Engineer: The target is a bacterial DNA primase, the enzyme that makes RNA primers for replication. The site combines helices and loops, and the binder is a 70-residue minibinder.

The target sequence, possibly a single domain, is: MVKPALQAAAFVERLPRRPYCTDDPAHGLHIRPQATALAYRHVQHNPPPHVSCIVFDVDRKPYEQRREGYQEWRDRDLPAPHWIAINPENGNYHLGYLLAAPVARTNAARLKPLRYLAAIEHVLAKKLGADMGYVGLITKNPVHRDWWTIWHNHEPYSLDYLAEFCPDADLAAYRGSPQKTEKIVR

The starting binder is: SKEEDLKELKEYGELFPKVVDLSEHLGGQLIENPNASEEDVRAFVALMADVFKDYFENLGEFLERVKRKQ

Predicted complex (target, then binder):
């Protein structure tokens, strides 16, 4: 990891101010101020009003748990993720992609950008073989000690750049409904 | 109730070691990285100062809230 504190800063600055967080999702969620939420194994990564990053959930144990086994994004023609947070016990991982500009999802938000994001996310998840049932409320906290995190230090991606990795026909065929903001309720 | 307040206080107590562990983890990564700069150290210090400040401010606000109920 070449500059872990600097890479983590980009992730942290995009978090909700009071994210959901937990060490064990089966035992419920807490709501904590942003800075203390970083002490938990899982954290809400997108604020309710907008999408600042895309996360994919991959449930595949590589042949060996080494860095080479976590380059499937390259083999499947996806762009390099900003982080890969790996559970060293089972090899499952999350891939995280920072967006250059957040995509609004409030009731007043324009629907076209949100549909574009949803289509890109769907197509990339399918290419990756990611868990299509992953809801994306919380992610493996990439700064937490329990995860083996691989960071790639590069600029956040525009949607247009991400779309370059999606076949035009697949984007045009997408008919899913985009998700709008849900209010955080205690 | 007093029981609920003591349970919440215990949750703060359980959180503090996690904050300390985060600090040790990130600090260890800086030590192990030969390319880490003074700027990276300053970013680490700023982040962890915010985390510790946030912890104590929220604990203090909780205790003040509890005392106001008495």
């Amino acid at each position: 990891m070449v500059k872990p504190a600097l890479q983590a800063a980009a992730f942290v600055e995009r978090l909700p101010r009071r994210p959901y967080c937990t060490d064990d999702p089966a035992h419920g969620l807490h709501i904590r101020p942003q800075a203390t939420a970083l002490a938990y194994r899982h954290v809400q990564h997108n604020p309710p009003p907008h999408v600042s990053c895309i996360v994919f959930d991959v449930d595949r144990k590589p042949y060996e748990q080494r860095r080479e086994g976590y380059q499937e994004w390259r083999d499947r023609d996806l762009p390099a993720p900003h982080w890969i947070a790996i559970n060293p016990e089972n090899g499952n991982y999350h891939l995280g992609y920072l967006l250059a500009a957040p995509v609004a999802r409030t009731n007043a938000a324009r629907l076209k950008p949100l549909r574009y994001l949803a289509a890109i996310e769907h197509v990339l998840a399918k290419k990756l073989g990611a868990d299509m049932g992953y809801v994306g409320l919380i992610t493996k906290n990439p700064v937490h000690r329990d995860w083996w995190t691989i960071w790639h230090n590069h600029e956040p991606y525009s949607l247009d750049y991400l779309a370059e990795f999606c076949p035009d026909a697949d984007l045009a065929a997408y008919r899913g409904s985009p998700q709008k903001t849900e209010k955080i309720v205690r | 109730s007093k029981e609920e307040d003591l349970k919440e206080l215990k949750e703060y107590g359980e959180l503090f070691p996690k904050v300390v562990d985060l600090s040790e983890h990130l600090g260890g990564q800086l030590i192990e990285n030969p390319n880490a700069s003074e700027e990276d150290v300053r970013a680490f210090v700023a982040l962890m100062a915010d985390v510790f400040k946030d912890y104590f401010e929220n604990l203090g606000e909780f205790l003040e809230r509890v005392k106001r109920k008495q």

Analyst: Every structure and outcome here is computed, not measured. Each round compares one mutation with the baseline, the best design so far.

Engineer: Is aspartate in place of Asn58, in the binder's second helix, likely to hurt the interaction?

Analyst: No, it is predicted to help, and it joins the baseline. Aspartate keeps asparagine's contact with target Pro33 and adds a salt bridge to target Arg18. That charge pairing probably explains the gain.

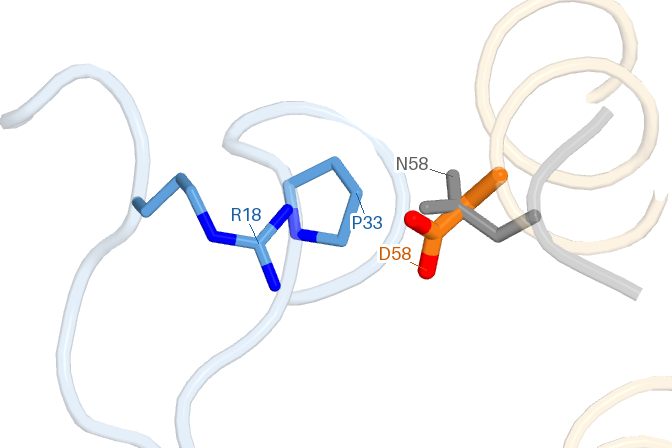
Aspartate (orange) in place of Asn58 (gray), with target Arg18 and Pro33 in blue. Each close-up shows one of several predicted models, with close polar atoms joined by dashes; the description keeps to bonds found in a majority of the models.

Engineer: Is valine in place of Ala43, in the same helix, enhancing, neutral or detrimental?

Analyst: Neutral in the prediction, so alanine stays. Alanine only grazes target Ala5, and valine only grazes target Leu6 and Ala9, so the extra carbons seem to bury little.

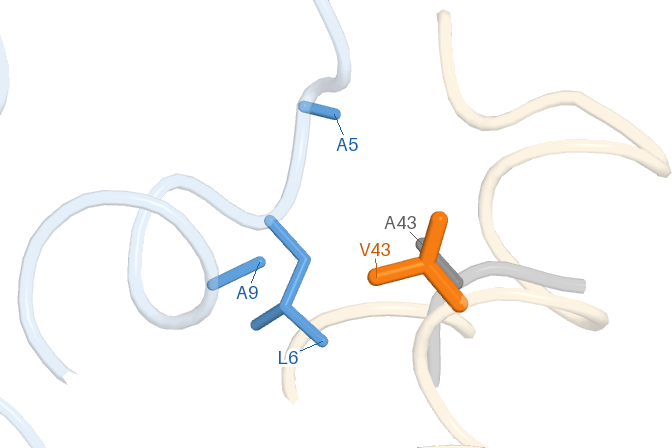
Valine in place of Ala43, with target Ala5, Leu6 and Ala9.

Engineer: Is isoleucine in place of Glu11, in the first helix, an improvement or a regression?

Analyst: A predicted regression, so glutamate stays. It forms a salt bridge with target Arg32, which isoleucine cannot do. That may be the cause, but the variant has no reliable modelled placement to inspect.

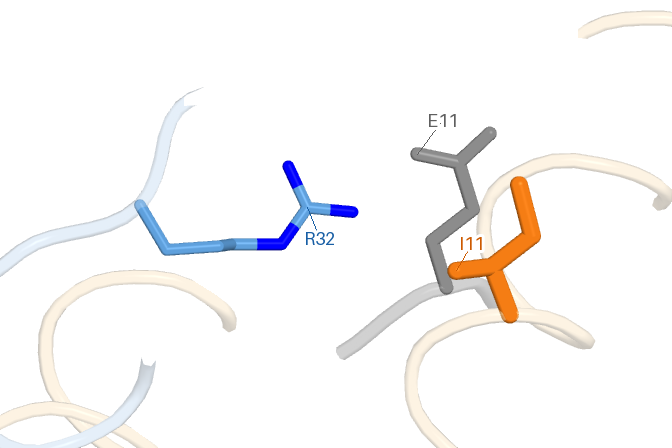
Isoleucine in place of Glu11, with target Arg32.

Engineer: If arginine in place of Asp50, in the second helix, is the only difference, does binding stay the same?

Analyst: No, predicted binding increases, and arginine is carried forward. Aspartate hardly reaches target Ala35, whereas arginine rests against it and hydrogen-bonds to target Gln34. Its length and donor groups appear to bridge the gap.

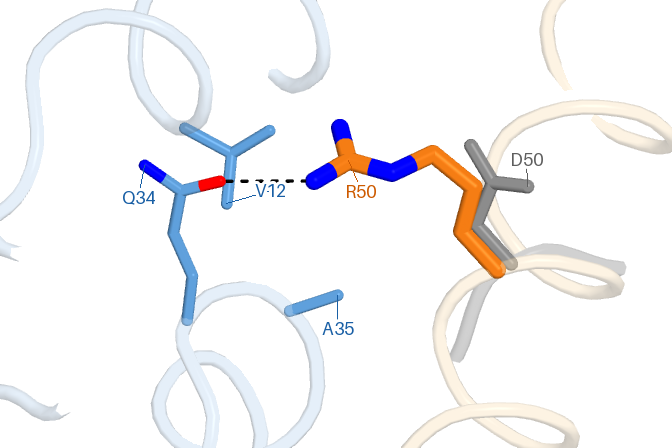
Arginine in place of Asp50, with target Val12, Gln34 and Ala35.

Engineer: How does phenylalanine in place of Leu22, in the first helix, look for binding?

Analyst: Very poor; modelled binding deteriorates sharply, and leucine stays. Leucine sits against target Leu38, while the ring also meets target Ala39 and Val143. Those added contacts don't explain the drop, though the rigid ring may fit awkwardly.

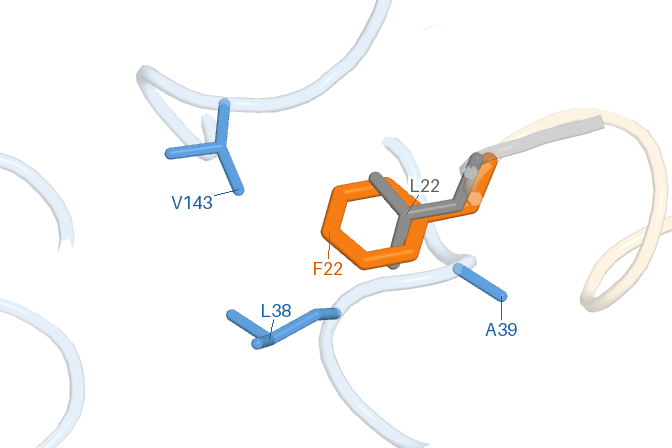
Phenylalanine in place of Leu22, with target Leu38, Ala39 and Val143.

Engineer: Is tyrosine in place of Leu15, also in the first helix, worth synthesizing for tighter binding?

Analyst: No, it is expected to bind far worse, so the baseline stands. Leucine nestles against target Arg32, Thr36 and Tyr40. The variant cannot be placed with confidence; perhaps this spot has no room for a large ring with a polar tip.

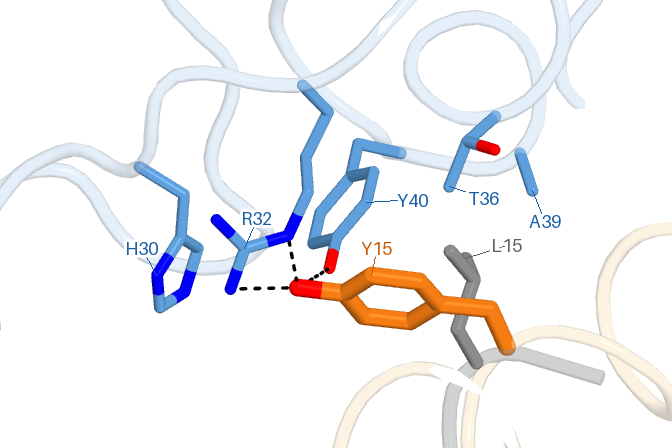
Tyrosine in place of Leu15, with target His30, Arg32, Thr36, Ala39 and Tyr40.

Engineer: Is valine in place of Arg50 likely to hurt?

Analyst: Yes, severely in the prediction, so arginine remains. Valine loses the hydrogen bond to target Gln34 and only brushes Ala35, much like the earlier aspartate, suggesting that reach matters. Elsewhere, binder Lys18 leaves target Tyr40 and binder Asp54 loses its bond to the Ala35 backbone, although binder Asp21 gains a backbone hydrogen bond to target Arg145.

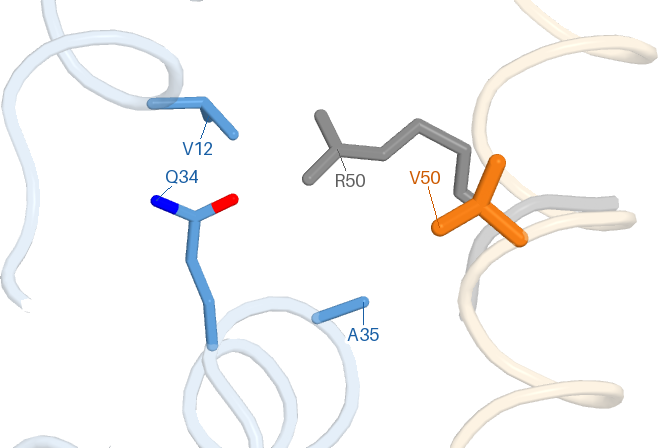
Valine in place of Arg50, with target Val12, Gln34 and Ala35.

Engineer: How would you classify asparagine in place of Ser37, in the binder's connecting loop?

Analyst: Enhancing, as computed, and it enters the baseline. Both residues merely skim target Lys3, so local contacts don't explain it. Binder Leu47 gains contact with target Ala8, which may reflect a small shift in seating.

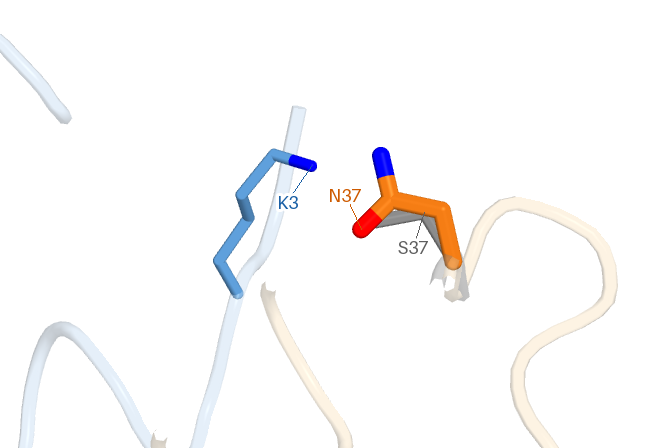
Asparagine in place of Ser37, with target Lys3.

Engineer: Is glutamate in place of Asp40, in the second helix, a step forward or back?

Analyst: A predicted step forward, and it is kept. Aspartate lies against target Lys3. Glutamate retains that contact, reaches target Ala5 and Leu6, and hydrogen-bonds to their backbone. The extra methylene probably brings the carboxylate to exposed amides at the start of that target helix.

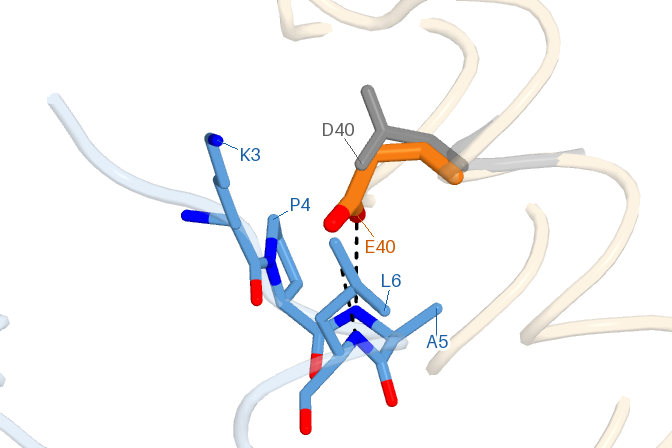
Glutamate in place of Asp40, with target Lys3, Pro4, Ala5 and Leu6.

Engineer: With tryptophan in place of Ala43 as the only change, does binding hold steady?

Analyst: No, computed binding decreases, so alanine stays. In this baseline it sits against target Ala5 and Leu6. Tryptophan meets target Ala5, Ala8 and Ala9, but binder Glu40 loses its bonds to the target backbone and binder Gln29 leaves target Pro4. Valine was tolerated earlier, so the trouble is plausibly the much greater bulk.

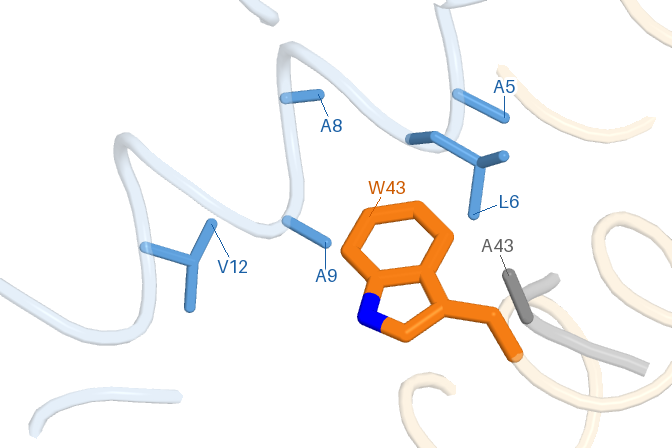
Tryptophan in place of Ala43, with target Ala5, Leu6, Ala8, Ala9 and Val12.

Engineer: How does phenylalanine in place of Leu47, one helical turn along, look?

Analyst: Poor, with a large fall in predicted binding, so leucine is retained. It contacts target Ala8 and Leu38. The ring adds target Ala9 and Val12, but binder Glu40 loses its hydrogen bonds and its packing against target Ala5. The ring may wedge the surfaces apart.

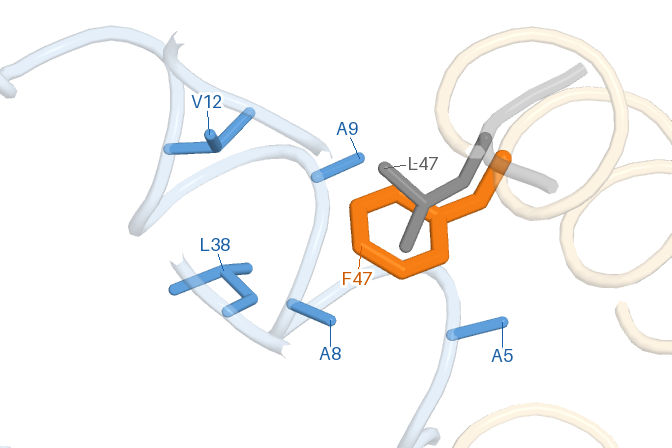
Phenylalanine in place of Leu47, with target Ala5, Ala8, Ala9, Val12 and Leu38.

Engineer: Is isoleucine in place of Asp54, in the second helix, worth making?

Analyst: No, modelled binding is far worse, and aspartate stays. Isoleucine keeps contact with target Pro33 but trades a hydrogen bond to the target's Ala35 backbone for packing. Distant contacts also rearrange: binder Leu15 leaves target Arg32, for example, while binder Glu39 pairs with target Lys3. A branched, nonpolar residue here may alter the whole fit.

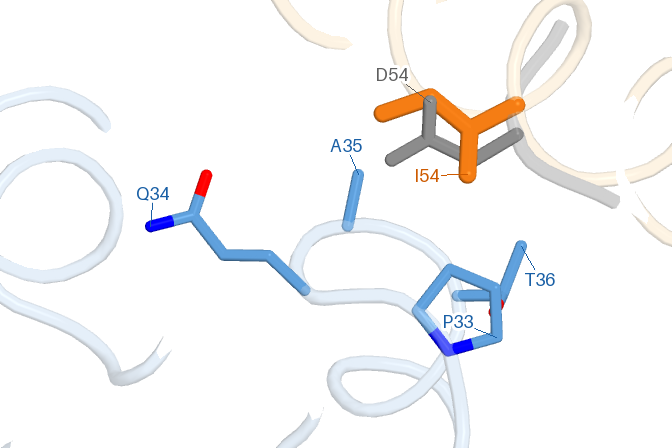
Isoleucine in place of Asp54, with target Pro33, Gln34, Ala35 and Thr36.

Engineer: Is leucine in place of Asp21, in the first helix, likely to harm the interaction?

Analyst: No, it is predicted to stay about the same, and the baseline is unchanged. Leucine gives up the salt bridge to target Arg145 but still leans on that residue, so the charge pair seems dispensable.

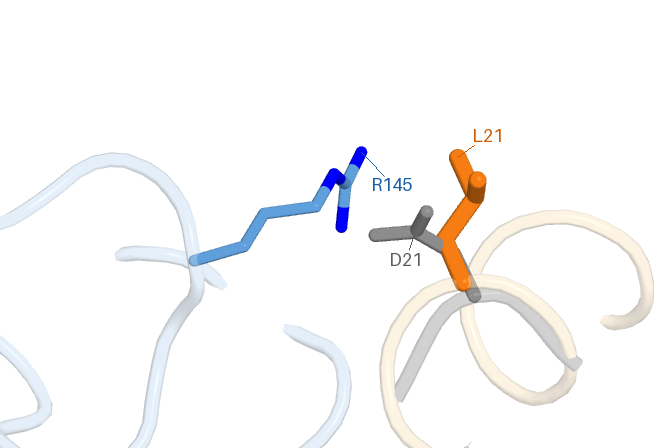
Leucine in place of Asp21, with target Arg145.

Engineer: Classify alanine in place of Glu24, in the same helix: enhancing, neutral or detrimental?

Analyst: Neutral, as modelled, so glutamate remains. Both side chains make only glancing contact with target Arg145, apparently leaving little to lose.

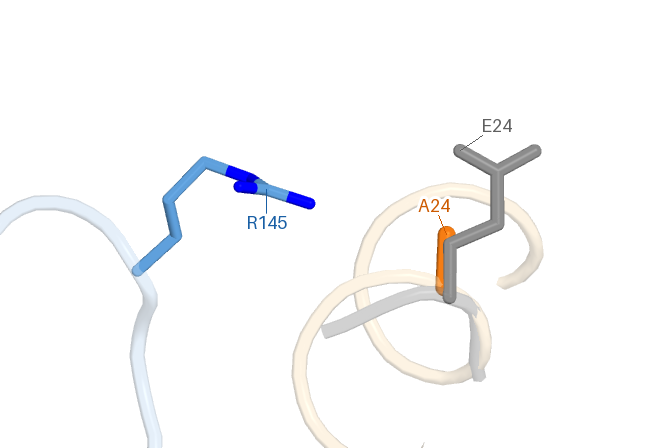
Alanine in place of Glu24, with target Arg145.

Engineer: Is alanine in place of Glu40 an improvement or a regression?

Analyst: A large predicted regression, so glutamate is kept. Alanine scarcely reaches target Ala5, losing the packing along Lys3, Ala5 and Leu6 and the bonds to the target backbone. Binder Glu39 and Ala43 also lose packing, and gains elsewhere don't compensate. Together with aspartate, this suggests that the position needs both length and a hydrogen-bond acceptor.

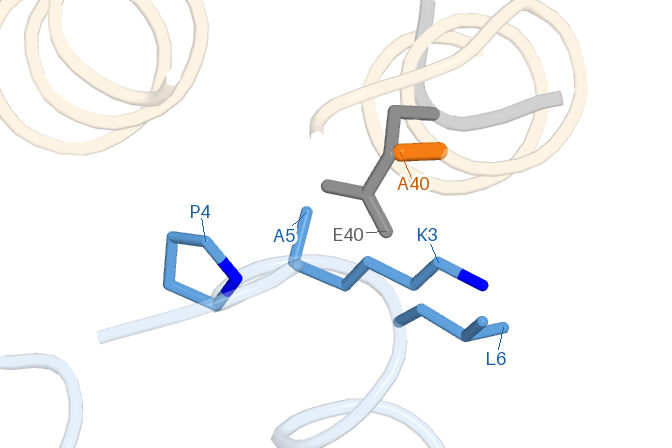
Alanine in place of Glu40, with target Lys3, Pro4, Ala5 and Leu6.

Engineer: If the only mutation is alanine in place of Val51, in the second helix, is binding unchanged?

Analyst: No, it is expected to increase, and alanine joins the baseline. Both residues touch target Ala35 and hydrogen-bond through their backbone to target Thr36, while binder Asp54 actually loses its bond to Ala35. The contacts don't explain the gain, though a smaller residue may sit more comfortably.

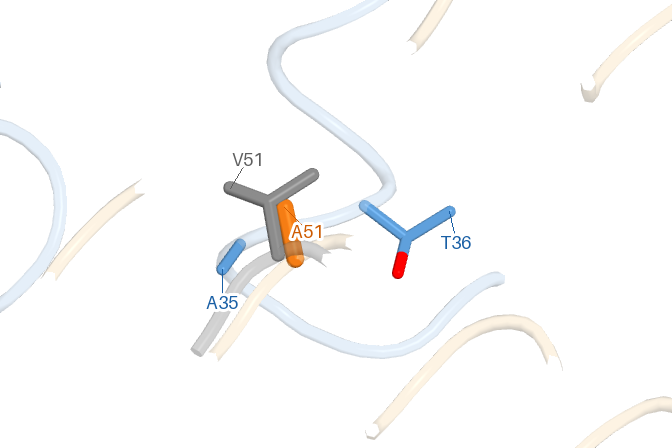
Alanine in place of Val51, with target Ala35 and Thr36.

Engineer: How does arginine in place of Ala51 look?

Analyst: Very poor; predicted binding drops steeply, so alanine stays. No trustworthy arrangement emerges for the variant. Alanine lies close against target Ala35 and Thr36, and its advantage over both valine and arginine suggests that space is tight.

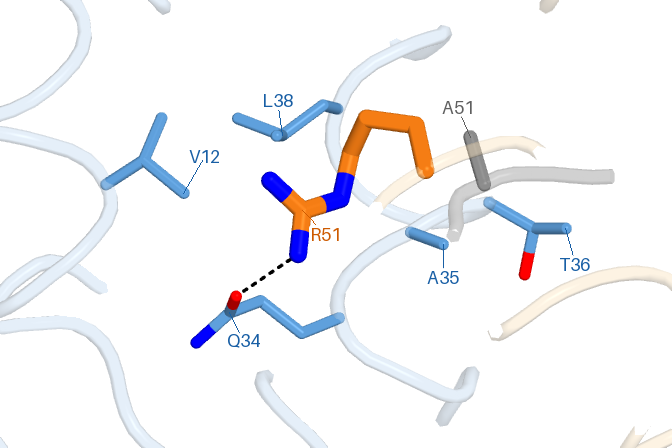
Arginine in place of Ala51, with target Val12, Gln34, Ala35, Thr36 and Leu38.

Engineer: Which design is best overall?

Analyst: The one carrying Asn37, Glu40, Arg50, Ala51 and Asp58. It is predicted to bind far better than the start, with a confidently modelled interface.

Its sequence is: SKEEDLKELKEYGELFPKVVDLSEHLGGQLIENPNANEEEVRAFVALMARAFKDYFEDLGEFLERVKRKQ

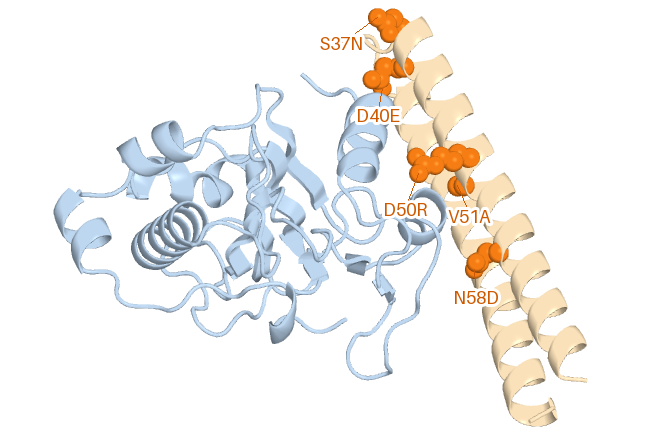
The final complex, with the target pale blue, the binder pale orange and side chains that differ from the start as orange spheres.

Engineer: What does this target want from a binder?

Analyst: The predictions favor well-placed polar groups along the binder's second helix: Glu40 reaching the target backbone at Ala5 and Leu6, Arg50 reaching target Gln34, Asp54 beside target Pro33, and Asp58 paired with target Arg18. They also favor leucine at binder positions 15, 22 and 47, the first against target Arg32, Thr36 and Tyr40 and the others against target Leu38. Small residues suit binder positions 43 and 51.

For less clear reasons, they prefer asparagine at binder position 37 and glutamate at 11, which ends up against target His30. Binder positions 21 and 24 tolerate the loss of their charge.

The predictions argue against aromatic rings at 15, 22, 43 and 47, isoleucine at 11 or 54, short side chains at 40 or 50, and bulk at 51. On this surface, a side chain that touches more of the target can still lower predicted binding, sometimes while displacing a neighbor's hydrogen bonds.